# Minibinder design against a Pedobacter UpxY antiterminator

The target was a UpxY family transcription antiterminator from Pedobacter.

Target sequence: MIDNSYKWYPVYTRSRAEKKAYQELIRKNITAYIPLKKELKQWSDRKKIVEEPLIKSYLFVYISAKEHSEVLMTNGIARFLYFSGQITSMPEKQIENLKLLLATDAELEVFDYQINPGEKVIIKAGPFKDMVAELVSFQNKQRIILRLDNMGFAIQINTSMAFVEPLH

Starting binder sequence: QSLNKIFLIGEKLSKKEIIVLYFLKSAIEEGIKTREELKKAFEKFIKEMAALGLLNKDGKKEPSEEQYQEFLEVFEKYLDDYFKEVNQ

Predicted complex (target, then binder):
């Protein structure tokens, strides 16, 4: 349930409507975030930097119950994300982690299906120090992932295993 | 805190602004308090990011002087805001 406190919520958008819905939300003075990854693309005989959604058909809104209906009425917004019949907010730390990762040139891979849970770990060194992640075994390979709880997505980050320790 | 709110909900922050704000949030939470200590830690942080290939796609493992000065301008802006807030 969306209550009177302000929290981050994932919203599902229509296909290819992420940027347009974001712009309309901002125009309405609704705080929103769309994770965009810069990609260098070849256009004829030149190169162009294009920003594409990291997580297709999703963006995030920072709202209370007061803004709930206005978000749903925004062109391009399909629905809020539900988990077990309830609208579930995003932890602020996950939004912060996404912002940091996308501000760097870190290599990221997104998985849009469930990966078996792994051991919680903490990064102890480097610029991602103190980030909490999971160490999972997937396709016979150890991976460090950031799980977006209740969304069914995980983001693999490419960092040294030497920097990672179990989180008790 | 004003810096934490800007980082969490600020709109249209540049990449450099996000990196600087993340650094400041982390460093202040660790208890680094003086401007001089923060600046030294920031220089180390930027060098570490460059060494890990997180700042330059051209393969260089050190920030260029211009790149560092751009980060420093953003850093000094938010550092000034932080110390004005603390002194109130």
């Amino acid at each position: 349930m969306i209550d009177n406190s302000y929290k981050w919520y994932p919203v599902y958008t229509r296909s290819r409507a992420e940027k347009k819905a974001y712009q309309e939300l901002i125009r309405k003075n609704i705080t929103a975030y769309i994770p965009l990854k810069k990609e260098l693309k070849q256009w004829s005989d030149r190169k162009k930097i294009v920003e594409e959604p990291l997580i297709k058909s999703y963006l995030f809104v920072y709202i209370s119950a007061k803004e709930h209906s206005e978000v749903l009425m925004t062109n391009g917004i399909a629905r809020f994300l539900y988990f077990s019949g309830q609208i579930t907010s995003m932890p602020e730390k996950q939004i912060e982690n996404l912002k940091l990762l996308l501000a760097t040139d870190a290599e990221l891979e997104v998985f849009d299906y469930q990966i078996n849970p792994g051991e919680k770990v903490i990064i102890k060194a480097g610029p991602f120090k103190d980030m909490v992640a999971e160490l999972v075994s997937f396709q016979n390979k150890q991976r460090i992932i950031l799980r977006l709880d209740n969304m069914g997505f995980a983001i693999q980050i490419n960092t040294s295993m030497a920097f990672v320790e179990p989180l008790h | 805190q004003s810096l934490n709110k800007i980082f969490l909900i600020g709109e249209k922050l540049s990449k450099k602004e996000i990196i600087v704000l993340y650094f400041l949030k982390s460093a202040i939470e660790e208890g680094i308090k003086t401007r001089e200590e923060l600046k030294k830690a920031f220089e180390k942080f930027i060098k570490e990011m460059a060494a890990l290939g997180l700042l330059n796609k051209d393969g260089k493992k050190e920030p260029s002087e211009e790149q560092y000065q751009e980060f420093l301008e953003v850093f000094e802006k938010y550092l000034d805001d932080y110390f004005k807030e603390v002194n109130q």

Nothing here was measured: every structure and outcome came from computational prediction.

## Binder charges near the target's Asp130 and Asp105

The first mutant, p.Glu30Arg, came out about level with the starting design in the prediction. Glu30, in the binder's second helix, had formed a salt bridge with the target's Lys129 while lying near the similarly charged Asp130. Arginine reversed the arrangement, pairing with Asp130 and facing Lys129. Either charge thus met both attraction and repulsion, which probably explained the tie. Glu30 stayed.

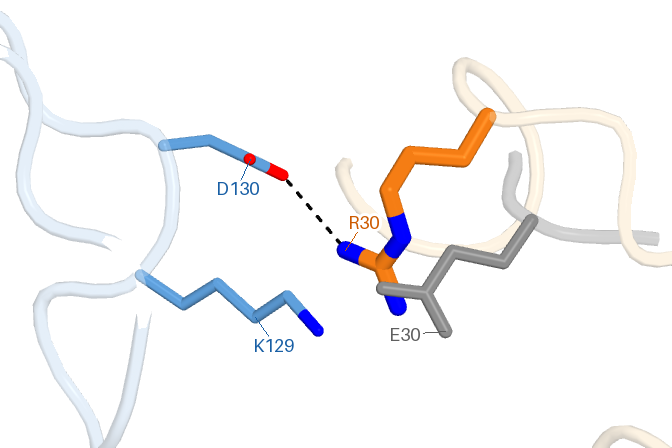
The p.Glu30Arg swap beside the target's Lys129 and Asp130, with the old side chain in gray, the new one in orange and target residues in blue. The close-ups each come from a single predicted structure, whose polar contacts are dashed; the description keeps to bonds found in a majority of the models.

The swap p.Lys57Gln was also computed to be roughly neutral. Lys57, in a binder loop, had rested against the target's Asp105, whereas glutamine found no lasting partner. Meanwhile, the binder's Asn56 gained a backbone hydrogen bond to Asp105, and its Lys15 gained a salt bridge to the target's Glu51. These may have offset the loss, but the swap was not kept.

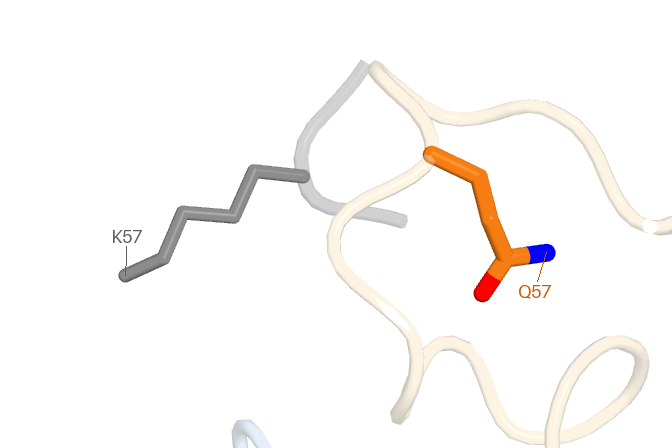
The p.Lys57Gln swap, with the old binder superimposed on the new pose and no target residue near enough to draw.

## The binder's loop and first helix

In the same loop, p.Leu54Thr came out behind the starting design in the prediction. Leu54 had nestled among the target's Thr104, Ala106, Pro127 and Phe128, with a backbone-to-backbone hydrogen bond to Asp105. Threonine preserved that bond and still touched Ala106 and Pro127, but lost Thr104 and Phe128. The shorter, more polar side chain apparently filled this largely nonpolar site less well, despite a new hydrogen bond from the binder's Ser26 to the target's Asp130. Leucine was retained.

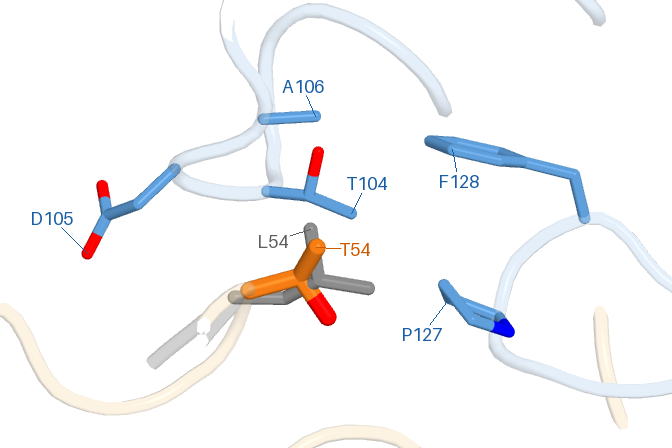
The p.Leu54Thr swap among the target's Thr104, Asp105, Ala106, Pro127 and Phe128.

The mutant p.Lys5Glu was computed to be favorable and became the best design so far. Neither lysine nor glutamate at this position in the binder's first helix made persistent contact with the target, so the contacts did not explain the gain. Glutamate near a helix's amino terminus can stabilize it by complementing the helix dipole, though that was only a possibility here.

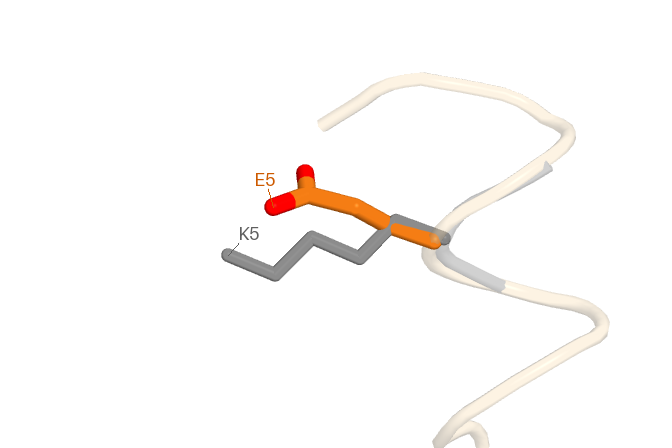
The p.Lys5Glu swap, with no target residue within drawing distance.

Together, p.Phe7Lys and p.Glu48Ser came out behind the best design so far in the prediction. Phe7, in the binder's first helix, had lain against the target's Glu96 and Lys99, with a backbone hydrogen bond to Lys99. Lysine gave these up for a hydrogen bond to the target's Tyr62 and a salt bridge to Glu92. The neighboring binder residue Leu8 shifted from Trp8 and Glu92 of the target to Glu96. In the binder's third helix, Glu48 had only grazed the target's Gly126, and serine similarly grazed Pro127. The larger rearrangement lay around position 7, but this mutant could not separate the two swaps. Both were dropped.

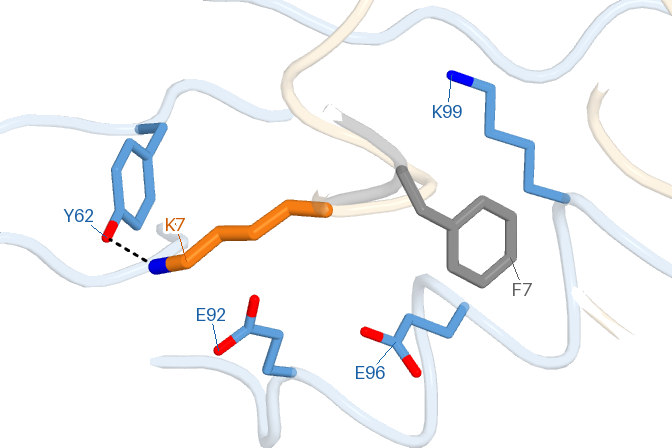
The p.Phe7Lys swap with the target's Tyr62, Glu92, Glu96 and Lys99.

Back in the binder's loop, p.Leu54Glu was computed to be strongly unfavorable and was discarded. Of leucine's partners on the target, glutamate retained only Pro127, and the backbone bond to Asp105 disappeared. The binder's Met49 also lost the target's Thr104, and its Leu52 lost Pro127. A carboxylate is costly to bury among nonpolar groups, and this one would also have sat near the acidic Asp105. It seemed to loosen the surrounding patch as well as its own site.

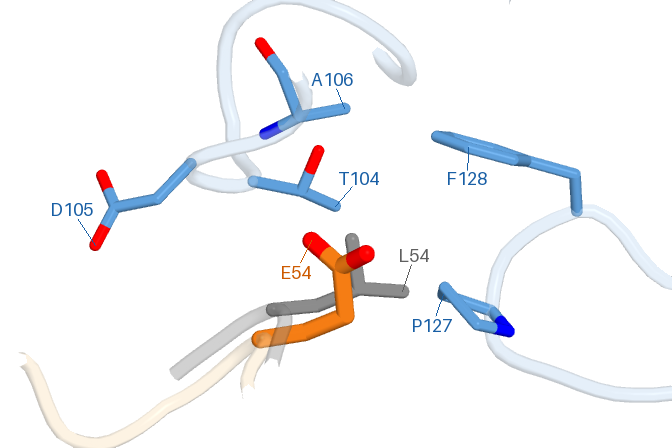
The p.Leu54Glu swap beside the target's Thr104 to Ala106, Pro127 and Phe128.

## The binder's first and third helices

The pair p.Ile9Gln and p.Leu52Phe came out ahead in the prediction, and both swaps passed into the best design so far. In the binder's first helix, Ile9 had touched the target's Tyr62, and glutamine reached Thr31 as well. In the third helix, Leu52 had contacted the target's Pro127 and Phe163, and phenylalanine extended that coverage to Gly126. The binder's Leu8 and Tyr22 also gained contact with the target's Glu96, while Leu8 left the target's Trp8. An aromatic ring plausibly suited the flat glycine-proline surface, but neither swap was tested alone, so the credit belonged to the pair.

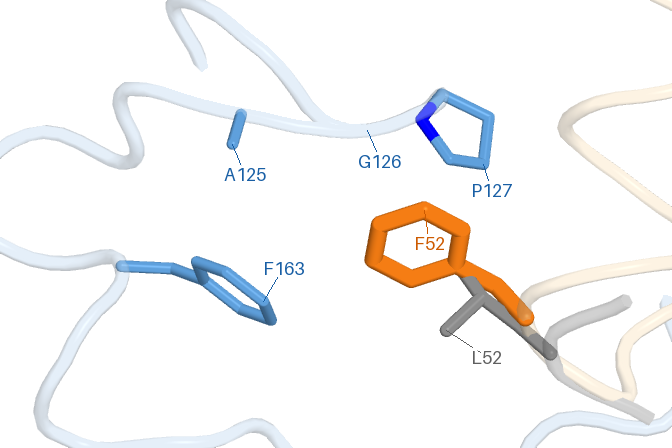
The p.Leu52Phe swap with the target's Ala125, Gly126, Pro127 and Phe163.

For p.Phe7Val, the computed effect was strongly unfavorable. Valine kept the backbone hydrogen bond to the target's Lys99 but lost the ring's packing against Glu96 and Lys99. Elsewhere, the binder's Gln9 left the target's Thr31, and its Lys25 approached the similarly charged Lys93. New contacts from the binder's Ile19 to Thr104 and Glu30 to Lys129 did not compensate. Since lysine at position 7 had lost the same packing, a broad ring covering the carbon portions of these charged target side chains seemed important. Phe7 remained.

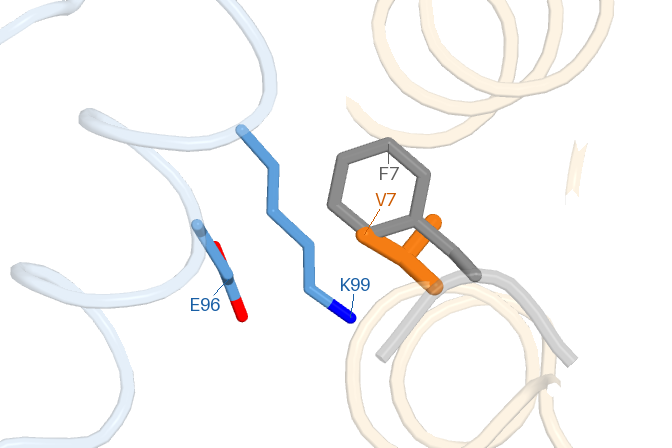
The p.Phe7Val swap opposite the target's Glu96 and Lys99.

The mutant p.Glu48Arg fell far behind in the prediction and was set aside. The binder's Glu48 had only brushed the target's Gly126 and Pro127, while arginine settled more firmly against Gly126. That small difference did not account for so large a decline. The added bulk or reversed charge may have been responsible.

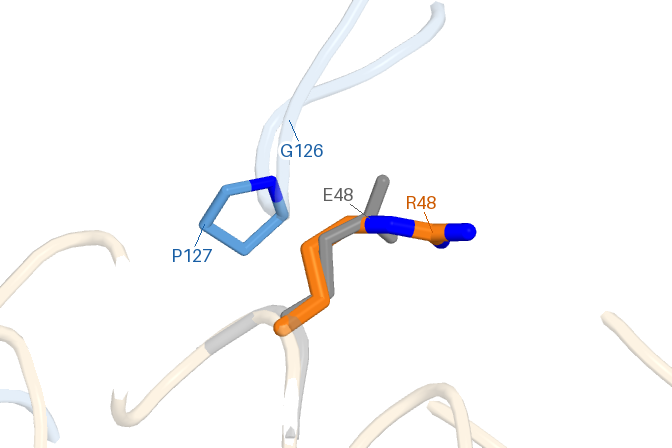
The p.Glu48Arg swap near the target's Gly126 and Pro127.

## Across the target's Glu96 helix and Pro127 loop

In the binder's second helix, p.Tyr22Val was computed to be highly unfavorable. Tyr22 had spanned the target's Glu96 and Leu100, whereas valine reached only Leu100. The binder's first helix was affected too: Leu8 lost the target's Ile95 and Glu96 and its backbone bond to Lys99, although it regained the target's Trp8 and the binder's Asn4 formed a hydrogen bond to Glu92. The large ring may therefore have helped seat both binder helices against the target helix. Tyrosine was kept.

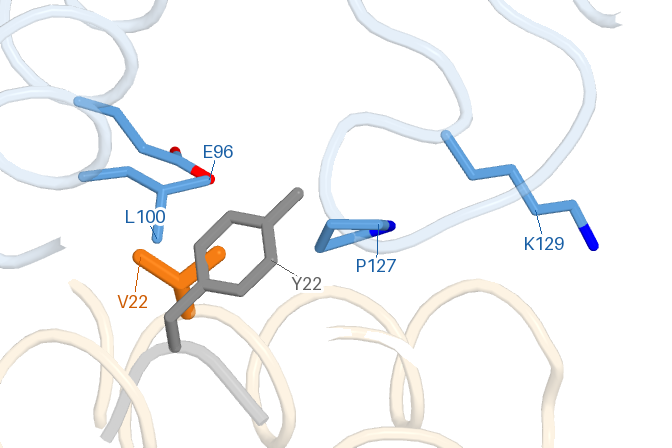
The p.Tyr22Val swap with the target's Glu96, Leu100, Pro127 and Lys129.

On its own, p.Glu48Ser made essentially no difference in the prediction, and Glu48 stayed. Serine skimmed the target's Gly126 and Pro127 much as glutamate had. The binder evidently did not need a negative charge here, so arginine's penalty probably came from what it added. The result also pointed to p.Phe7Lys as the likelier liability in the earlier double mutant, although the background had since changed.

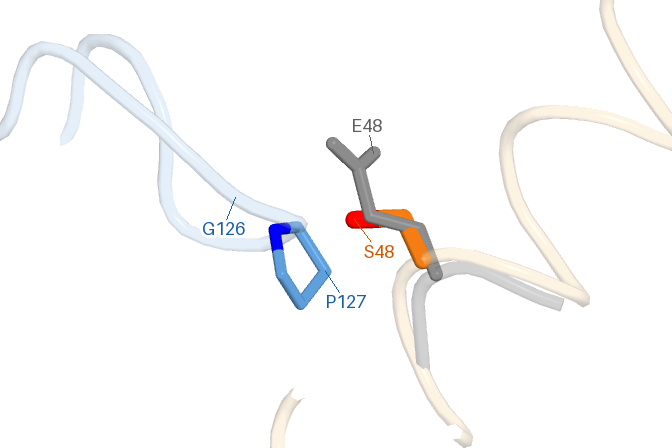
The p.Glu48Ser swap next to the target's Gly126 and Pro127.

With p.Leu8Arg, the design came out ahead in the prediction, and this mutant became the best design so far. The binder's Leu8 had contacted the target's Glu92, Ile95 and Glu96. Arginine instead lay against the target's Trp8 and Tyr62, hydrogen-bonded to Tyr62 and formed a salt bridge with Glu92, while preserving the backbone bond to Lys99. Its long chain and flat, charged tip appeared well matched to aromatic rings beside an acid. Elsewhere in the binder, Ile19 gained the target's Thr104 and Tyr22 formed a hydrogen bond to Asn97, though Gln9 lost Tyr62 and Glu30 neared the negative Asp130.

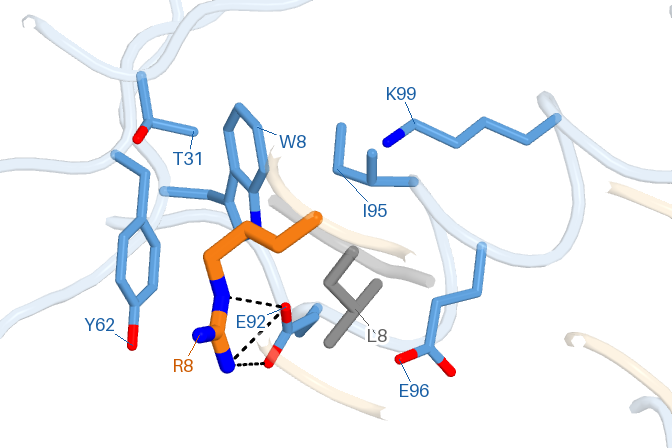
The p.Leu8Arg swap among the target's Trp8, Tyr62, Glu92, Ile95, Glu96 and Lys99.

## The binder's central helices and adjoining loop

The swap p.Met49Ser was computed to be unfavorable and was not carried forward. Met49, in the binder's third helix, had bridged the target's Thr104 and Pro127, but serine touched only Pro127. The binder's Leu54 lost Ala106 and its backbone bond to Asp105, and Glu48 lost Gly126. Gains from the binder's Lys15, a salt bridge to Asp105, and Tyr22, packing against Asn97, were not enough. Methionine's length seemed to help hold the binder against both target loops.

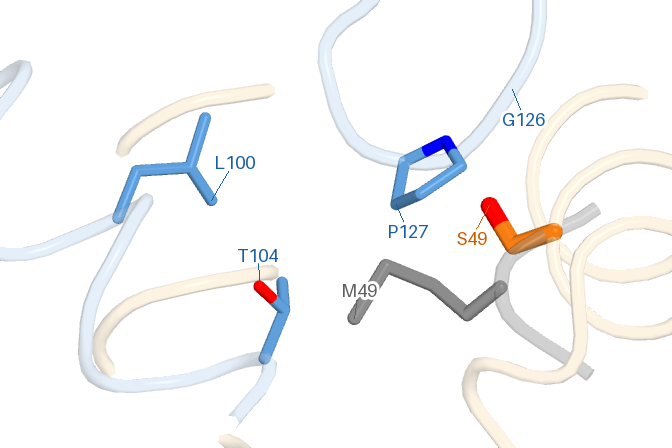
The p.Met49Ser swap with the target's Leu100, Thr104, Gly126 and Pro127.

The prediction put p.Tyr22Gln far behind the best design so far. Glutamine touched the target's Leu100 but lost tyrosine's contact with Glu96 and its hydrogen bond to Asn97, while the binder's Glu48 slipped off Gly126. Polar glutamine and nonpolar valine had now both kept only Leu100, suggesting that the site needed the ring's reach and breadth. Tyr22 stayed in place.

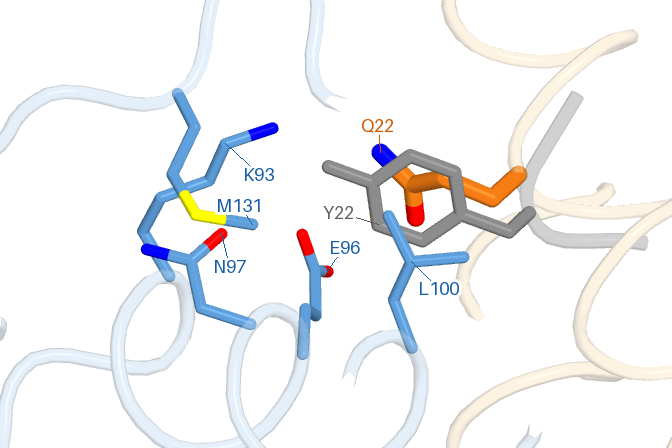
The p.Tyr22Gln swap facing the target's Lys93, Glu96, Asn97, Leu100 and Met131.

In the binder's third helix, p.Phe45Met was computed to be about neutral. Methionine lay against the target's Pro127 as phenylalanine had. The binder's Glu48 gained a hydrogen bond to the backbone of Gly126, while its Met49 lost Thr104. A sizable nonpolar side chain appeared sufficient here, with or without a ring, and Phe45 was left unchanged.

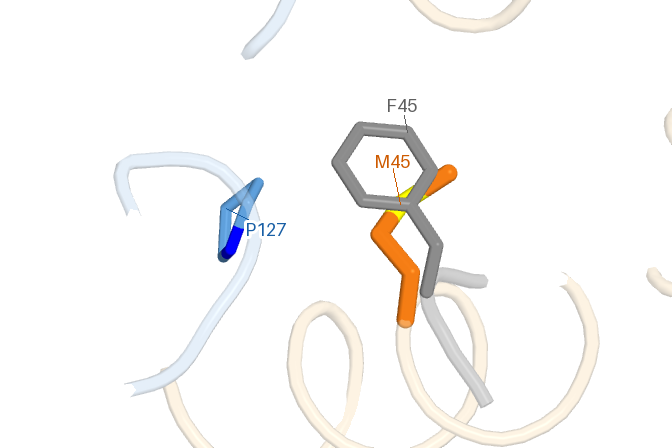
The p.Phe45Met swap against the target's Pro127.

The double mutant p.Glu48Ala and p.Leu54Asp came out behind in the prediction and was not adopted. Alanine weakened the binder's contact with the target's Gly126. Aspartate kept only Thr104, losing Ala106, Pro127, Phe128 and the backbone bond to Asp105, although the binder's Lys15 gained a salt bridge to Asp105. Neither swap was isolated, but serine's tolerance at position 48 and the declines with threonine and glutamate at 54 made aspartate the likelier cause.

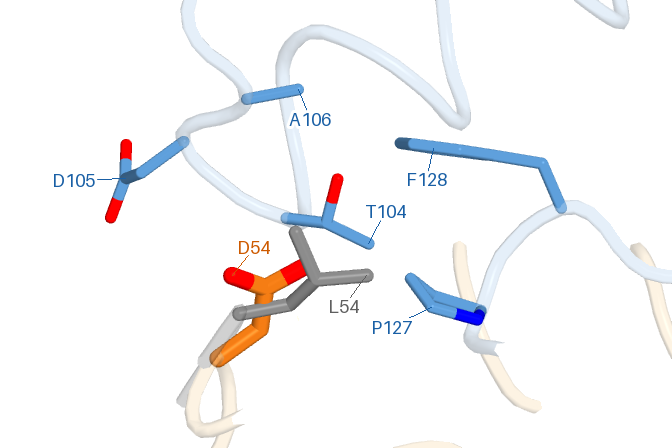
The p.Leu54Asp swap with the target's Thr104, Asp105, Ala106, Pro127 and Phe128.

## The resulting interface

The best design overall carried p.Lys5Glu, p.Leu8Arg, p.Ile9Gln and p.Leu52Phe. It came out far ahead of the start in the prediction, and its interface was modelled with confidence.

Final binder sequence: QSLNEIFRQGEKLSKKEIIVLYFLKSAIEEGIKTREELKKAFEKFIKEMAAFGLLNKDGKKEPSEEQYQEFLEVFEKYLDDYFKEVNQ

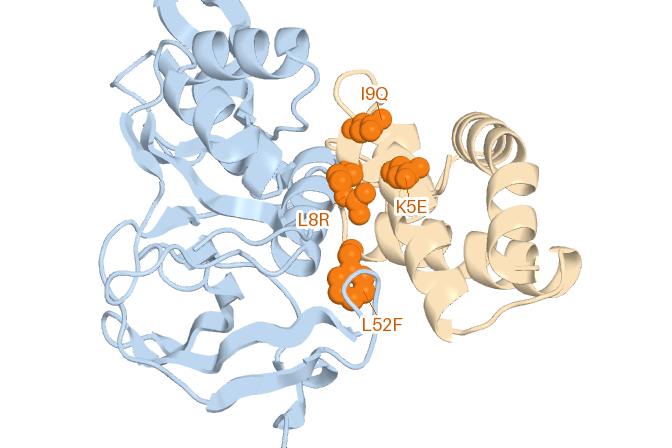
The final complex, with the target in pale blue, the binder in pale orange and side chains that differ from the start as orange spheres.

Along the target helix from Glu92 to Ala103, the predictions favored aromatic rings at binder positions 7 and 22: phenylalanine over Glu96 and Lys99, and tyrosine across Glu96, Asn97 and Leu100. Arginine at binder position 8 suited the target's Trp8, Tyr62 and Glu92. The binder's Ile18 and Ile19 covered Ala103, and its Lys25 paired with Glu96, but these positions were never varied.

At the target loops around Thr104 and Pro127, the predictions favored substantial nonpolar side chains on the binder: leucine at 54 with its backbone bond to Asp105, methionine at 49, and phenylalanine or methionine at 45. The binder's Phe52 was supported only together with Gln9, and Glu5 helped without an evident contact.

The swaps at binder positions 30 and 57, and serine at 48, were computed to matter little. The predictions argued against removing the ring at 7 or 22, shortening Met49, placing arginine at 48, and putting a polar or acidic residue at 54.